# A nanobody against a Streptomyces YozE SAM-like domain

The target is a YozE SAM-like domain-containing protein from Streptomyces, and the chain used here may be one domain of it.

Target sequence: MNDTADFTRWLKSHTDELNRLGSFARAVANDPHWPAAATVETYREYLEGRGAAPEVIDTLRQAWNEFQHQPHSH

Starting nanobody (VHH): ELQLVESGGGLVQAGGSLTVSCAASGFIDIGDELHWSRQAPGKERELVATIMPDDGINYADTVKGRFTISRDNAKNTLYLQMNSLKPEDTAMYYCARWNMFRDGNPYWGQGTQVTVSG

The two are predicted to dock like this:
Amino acid sequence: MNDTADFTRWLKSHTDELNRLGSFARAVANDPHWPAAATVETYREYLEGRGAAPEVIDTLRQAWNEFQHQPHSH
Amino acid sequence: ELQLVESGGGLVQAGGSLTVSCAASGFIDIGDELHWSRQAPGKERELVATIMPDDGINYADTVKGRFTISRDNAKNTLYLQMNSLKPEDTAMYYCARWNMFRDGNPYWGQGTQVTVSG
Repeated sequence: MNDTADFTRWLKSHTDELNRLGSFARAVANDPHWPAAATVETYREYLEGRGAAPEVIDTLRQAWNEFQHQPHSH
Repeated sequence: ELQLVESGGGLVQAGGSLTVSCAASGFIDIGDELHWSRQAPGKERELVATIMPDDGINYADTVKGRFTISRDNAKNTLYLQMNSLKPEDTAMYYCARWNMFRDGNPYWGQGTQVTVSG
């Protein structure tokens, strides 16, 4: 399992939120064409190819950063 | 300016049914995610049901099988049909819109009260 598979799983755990991350997560969860096991750059290219607004690309970038900097339990 | 106006709330007996509506004053874009959320007294607002532009639909576990979200594009109206109502469904119900091709900030109405008596 690679980081990008974990990212999509992590993102889908946010589908009940009423913020931008929640909306993005729901869009991903309901997209049958969302790339499987892809790099964040592939996700960006996919979204841009669909005509996503820059704000959605910003949301992807912020979500990826949050995923990578999750607090670790000790 | 787009406005969202919820209506159809009221008092209903447990086990009963009610449909709430959300009328948009402006044209609902084909790219809009539309959803219902609710807030009970003393609780956080929670997502209830979502309809995506491609008709993808999701429900909170607490309402699955009882609630149905739908839209009427000719009337720019979103609906929530609520069946088998329980006292714990008592809340202010809000409709909202998101558009992934814009800023992504939600826009929602002032709410309609649903009260379920046992």

The site spans two stretches of the target. One runs from a loop carrying D16, L18 and N19 into the helical residues R20, S23, F24, R26, A27 and N30. The other holds the G51–A53 loop, flanked by the helical residues R50, E55 and V56.

Numbering is sequential along each chain and follows no antibody scheme. The structures are computed models, so every effect on binding is a prediction and not a measurement. Each step mutates the reference, meaning the best design so far, and is compared with it.

## CDR3 and its neighbors

Step 1 makes R102→T in CDR3, where the arginine only grazes target A53. The variant is predicted to bind far better and becomes the reference. T102 touches A53 just as lightly, so the contacts do not explain the gain. One possibility is that a short, neutral side chain suits the loop better than a long cation near an arginine-bearing site.

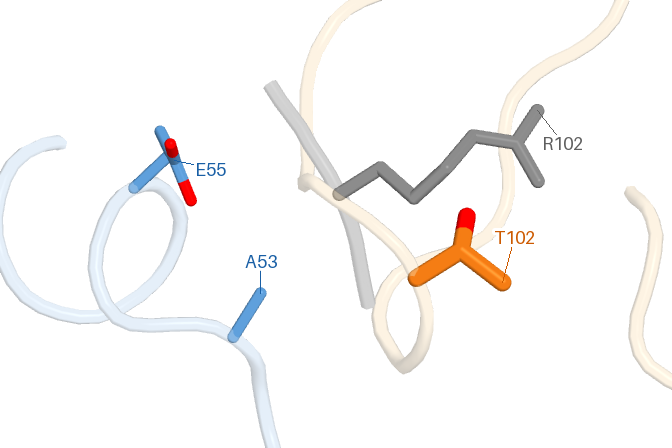
R102→T beside target A53 and E55, with the old side chain in gray, the new one in orange and target residues in blue. Here and below, any dashes link polar atoms that lie close in one sampled model; only those that persist from model to model count as bonds in the text.

Step 2 combines M100→W/P106→Y. Binder M100 makes a backbone-to-backbone hydrogen bond with target A53, and P106 rests on target R20. Predicted binding is far worse, and both mutations are dropped. The model cannot place this nanobody reliably, leaving no new contacts to interpret. The larger rings may crowd CDR3, though neither can be blamed alone.

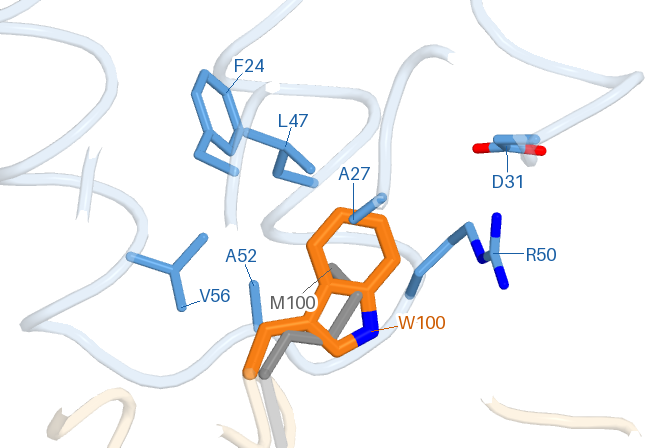
M100→W among target residues including F24, A27, L47 and V56.

Step 3 tests M100→Y alone, at the same residue that bonds to the backbone of target A53. This variant is also predicted to bind far worse. Y100 lies against target A27 and L47 without the A53 bond, while binder P106 picks up target N19. The rigid ring probably finds room only by pulling the backbone away from its partner.

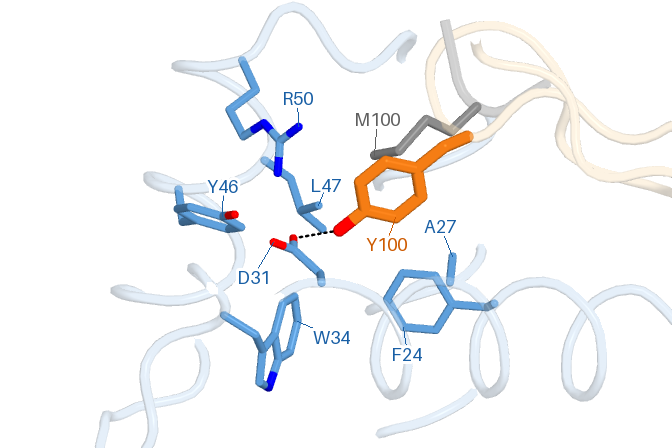
M100→Y with target residues including F24, A27, Y46 and L47.

Step 4 pairs D54→F/F101→Y. In CDR2, D54 hydrogen-bonds to target N30, and in CDR3, F101 lies against target R50 and G51. The pair is predicted to bind worse, so the reference stands. F54 has no stable contact. Y101 stays on R50 and hydrogen-bonds to it but leaves G51, and binder N105 meets target E55. Losing the N30 bond or the G51 packing could outweigh these additions.

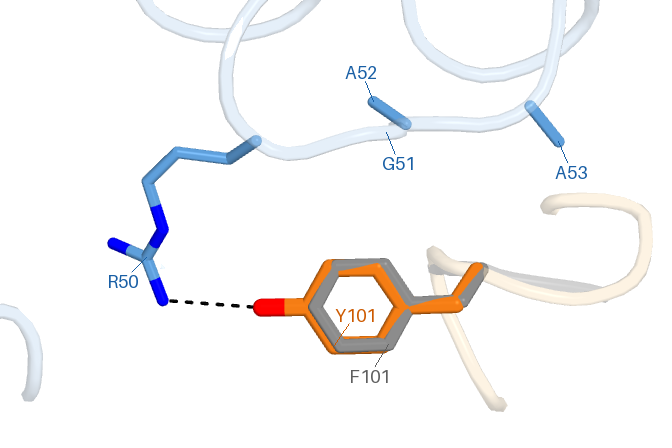
F101→Y beside target R50, G51, A52 and A53.

Step 5 introduces D29→F/M100→I. D29 in CDR1 has no lasting contact with the target, while M100 holds the backbone bond to target A53. The prediction is far worse binding. I100 keeps that bond and touches target A52 and V56, binder E33 adds packing on target R26, and F29 remains unengaged. These contacts do not account for the loss. A β-branched residue may strain CDR3, or the phenylalanine may disturb CDR1.

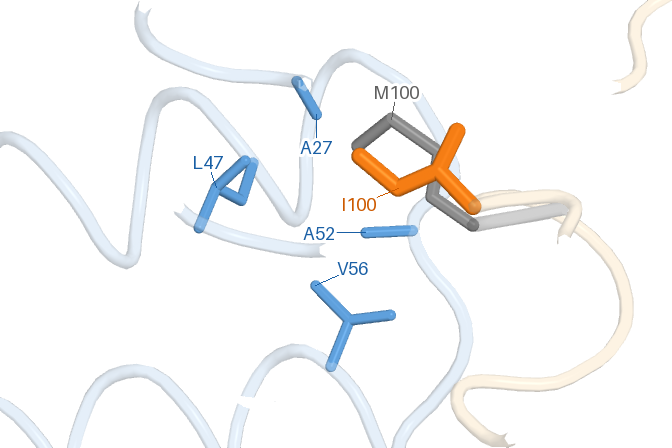
M100→I with target A27, L47, A52 and V56.

Step 6 makes W98→Y in CDR3, where the tryptophan covers target S23, F24 and A27. With tyrosine the nanobody is predicted to bind worse, and W98 stays. Y98 reaches only S23, which suggests that a single ring cannot span neighboring turns of the helix as the indole does.

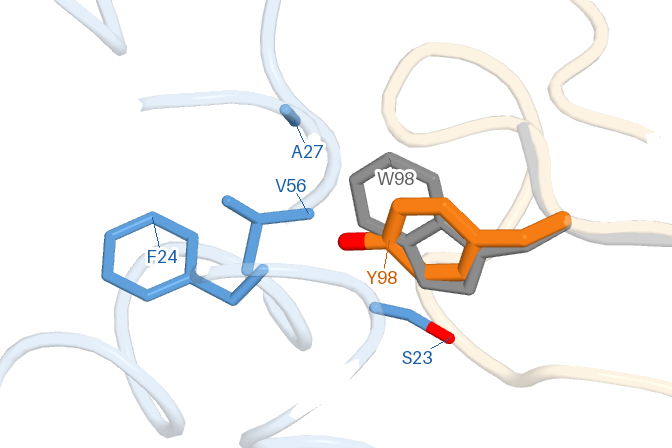
W98→Y facing target S23, F24, A27 and V56.

Step 7 tries P106→I, replacing the proline that rests on target R20. This design is predicted to bind better, and I106 joins T102 in the reference. The isoleucine contacts both N19 and R20. Its branched hydrocarbon likely covers more of the spot where the target's loop enters the helix, and removing proline may also relax the CDR3 backbone.

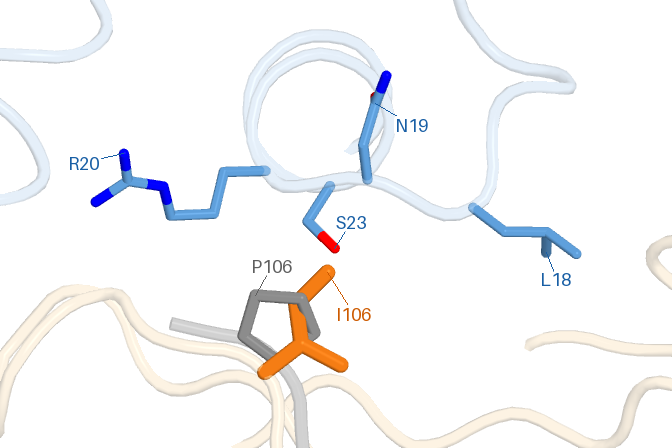
P106→I near target L18, N19, R20 and S23.

Step 8 makes F101→W, enlarging the ring that lies on target R50 and G51. Predicted binding is about the same, and F101 is retained. The tryptophan keeps both contacts and adds target A52. Phenylalanine appears to cover the useful part of this loop already.

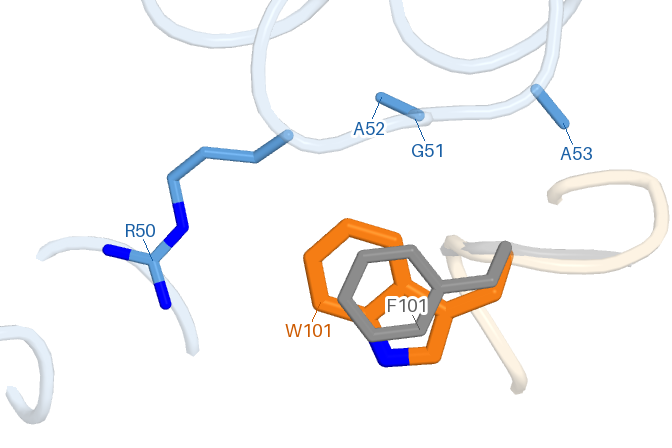
F101→W against target R50, G51, A52 and A53.

## The CDRs around the S23–N30 helix face

Step 9 combines E33→Q/G56→N. In CDR1, E33 touches and hydrogen-bonds to target S23 and forms a salt bridge with target R26, while G56 in CDR2 has no consistent contact. Together the mutations are predicted to bind better, and both enter the reference.

Q33 still sits against S23, now bonding to its backbone, and trades the salt bridge for a hydrogen bond to R26. N56 bonds to target N30, the bond from binder D54 to N30 reappears, and W98 reaches target V56. Amides both donate and accept hydrogen bonds, which may suit this polar face, but the credit cannot be divided between the two mutations.

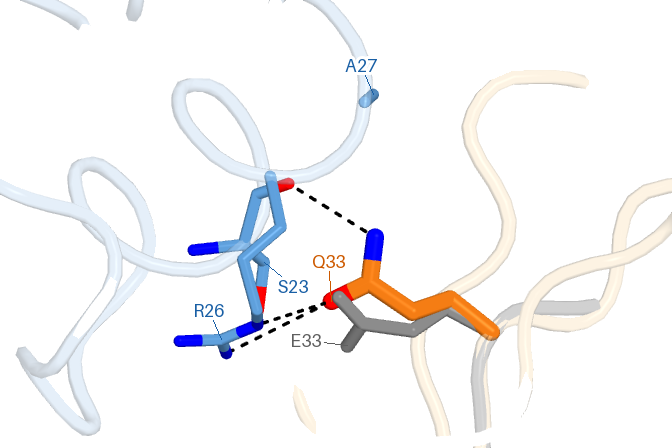
E33→Q with target S23, R26 and A27.

Step 10 puts G104→K into CDR3, where the glycine lightly brushes target R20, A53, E55 and V56. The lysine variant is predicted to bind worse and is set aside. K104 only skims E55 and forms no salt bridge. Binder M100 gains target L47 and A52, and N105 gains a backbone hydrogen bond with E55, but I106 loses target N19. Fitting a long side chain here seems to shift the loop unfavorably.

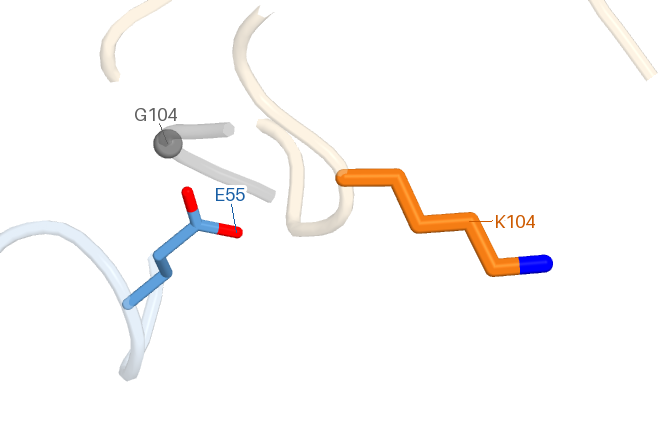
G104→K near target E55, with the old binder superimposed on the new pose.

Step 11 tests M52→F in CDR2, where methionine lies across target R26 and N30. The prediction is essentially unchanged, so M52 stays. F52 touches the same two residues, while binder Q33 loses its packing on target S23 and W98 loses target V56. Either hydrophobic side chain seems able to cover this patch.

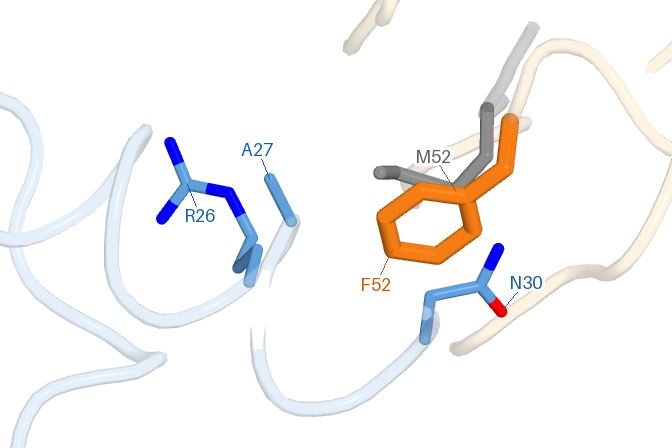
M52→F beside target R26, A27 and N30.

Step 12 makes W98→V, at a tryptophan that now contacts target S23, F24, A27 and V56. The result is predicted to bind far worse. V98 retains only S23, binder M100 also comes against S23, and I106 loses target R20. Valine probably leaves a gap that the loop rearranges to fill. Taken with the tyrosine variant, this suggests that the penalty grows as the side chain shrinks.

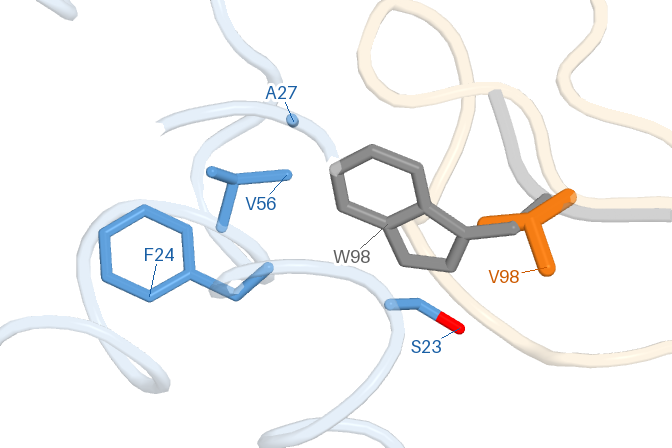
W98→V facing target S23, F24, A27 and V56.

Step 13 introduces T50→D in CDR2, where threonine leans on target R26. The variant is predicted to bind about as well as the reference, which keeps T50. D50 makes only glancing contact with the arginine. An opposite charge nearby apparently adds little without the geometry for a salt bridge.

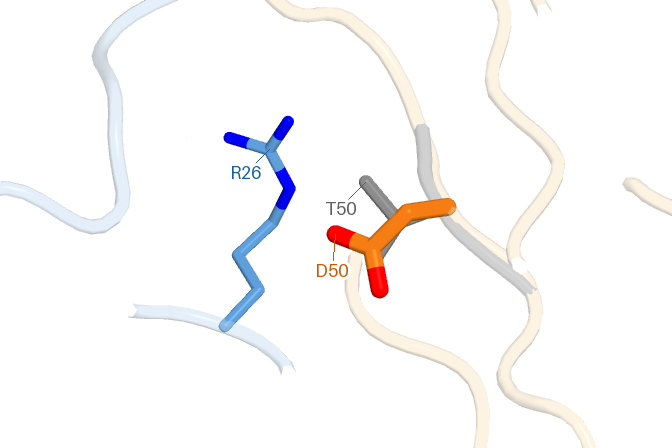
T50→D next to target R26.

Step 14 tries D54→N, neutralizing an aspartate that hydrogen-bonds to target N30. Predicted binding holds level, and D54 remains. N54 scarcely reaches N30, and binder W98 loses target V56. The bond from position 54 looks dispensable here, perhaps because binder N56 also engages N30.

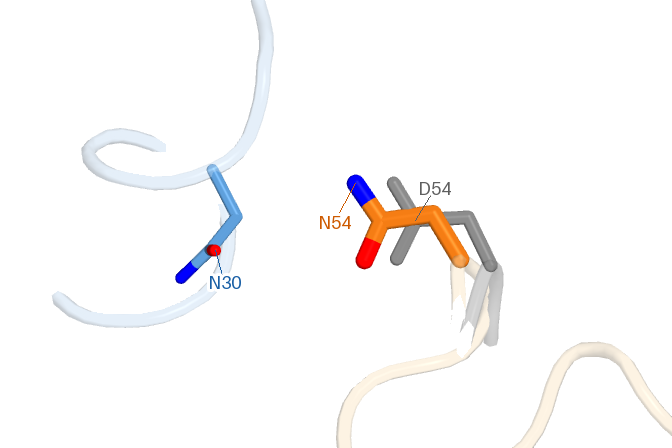
D54→N next to target N30.

## CDR1 at S23 and R26, and CDR3 at R50

Step 15 pairs Q33→G/F101→Y. Binder Q33 rests on target S23 and bonds to its backbone and to R26, while F101 covers target R50 and G51. This combination is predicted to bind far worse. G33 has no stable contact, and binder D54 loses its bond to target N30, although Y101 keeps both partners and adds a hydrogen bond to R50. The missing glutamine side chain is the likelier cause, but the step does not isolate it.

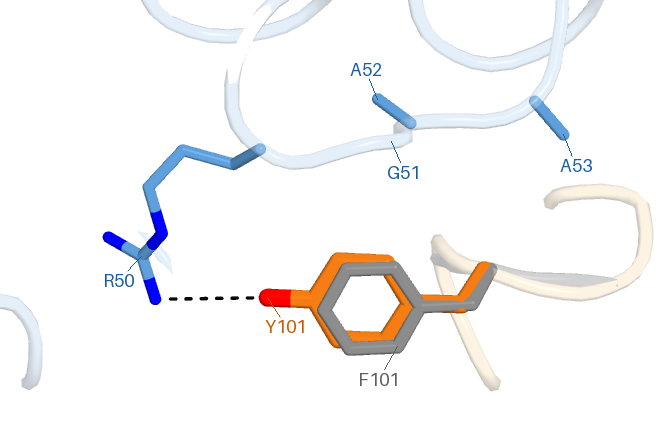
F101→Y with target R50, G51, A52 and A53.

Step 16 makes Q33→D alone, replacing the glutamine that bonds to target R26 and the S23 backbone. The aspartate design is predicted to bind worse, and Q33 is kept. D33 touches and hydrogen-bonds to S23 and forms a salt bridge with R26. Packing appears between binder M52 and target A27, binder N56 and target N30, and binder M100 and target L47. However, the binder's own L47 leaves R26, and D54 loses its N30 bond. The shorter acid may reach its partners at the cost of the S23 backbone bond and the surrounding fit.

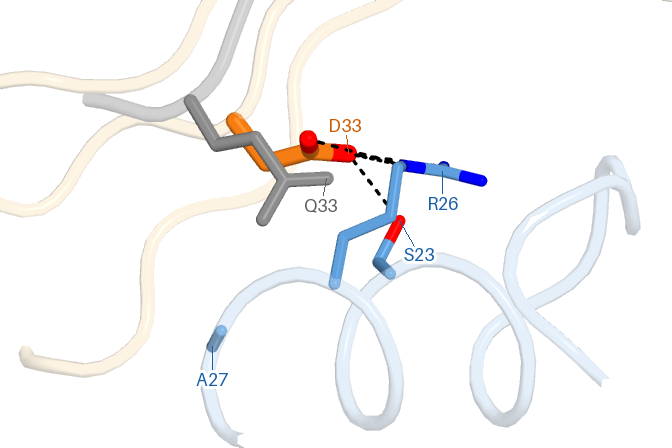
Q33→D with target S23, R26 and A27.

## The whole interface

The best design is the reference from step 9, carrying E33→Q/G56→N/R102→T/P106→I. It is predicted to bind far better than the start, and its interface is modeled with confidence.

Final sequence: ELQLVESGGGLVQAGGSLTVSCAASGFIDIGDQLHWSRQAPGKERELVATIMPDDNINYADTVKGRFTISRDNAKNTLYLQMNSLKPEDTAMYYCARWNMFTDGNIYWGQGTQVTVSG

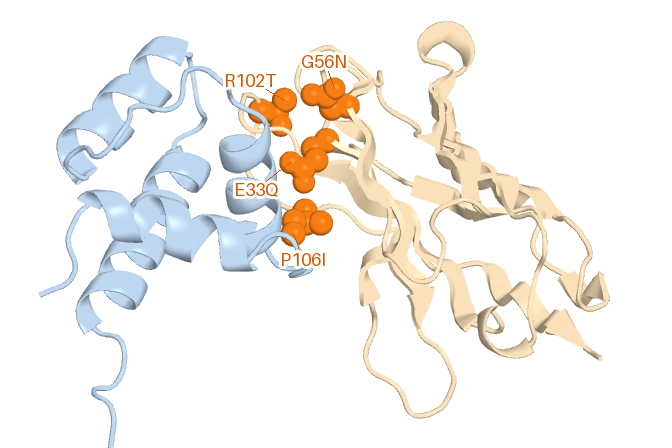
The final complex, with the target in pale blue, the binder in pale orange and side chains that differ from the start as orange spheres.

In CDR3, the predictions favor tryptophan at 98, broad enough to cover target S23, F24, A27 and V56. They favor methionine at 100, with its backbone bonded to target A53, and either phenylalanine or tryptophan at 101 over target R50 and G51. Threonine is preferred to arginine at 102, glycine to lysine at 104, and isoleucine to proline at 106, against target N19 and R20.

Along the polar helix face, the favored pairing is glutamine at 33, bonding to target S23 and R26, with asparagine at 56, bonding to target N30. Binder positions 50, 52 and 54 each tolerate the single substitution tried. Framework residues S37, R45, L47 and W108 surround target L18, but their preferences are untested.

The predictions argue against shrinking binder positions 98 or 33 and against replacing M100, where tyrosine fares poorly alone and tryptophan and isoleucine do so within pairs. They also give no reward for adding a charge simply because its opposite lies nearby on the target.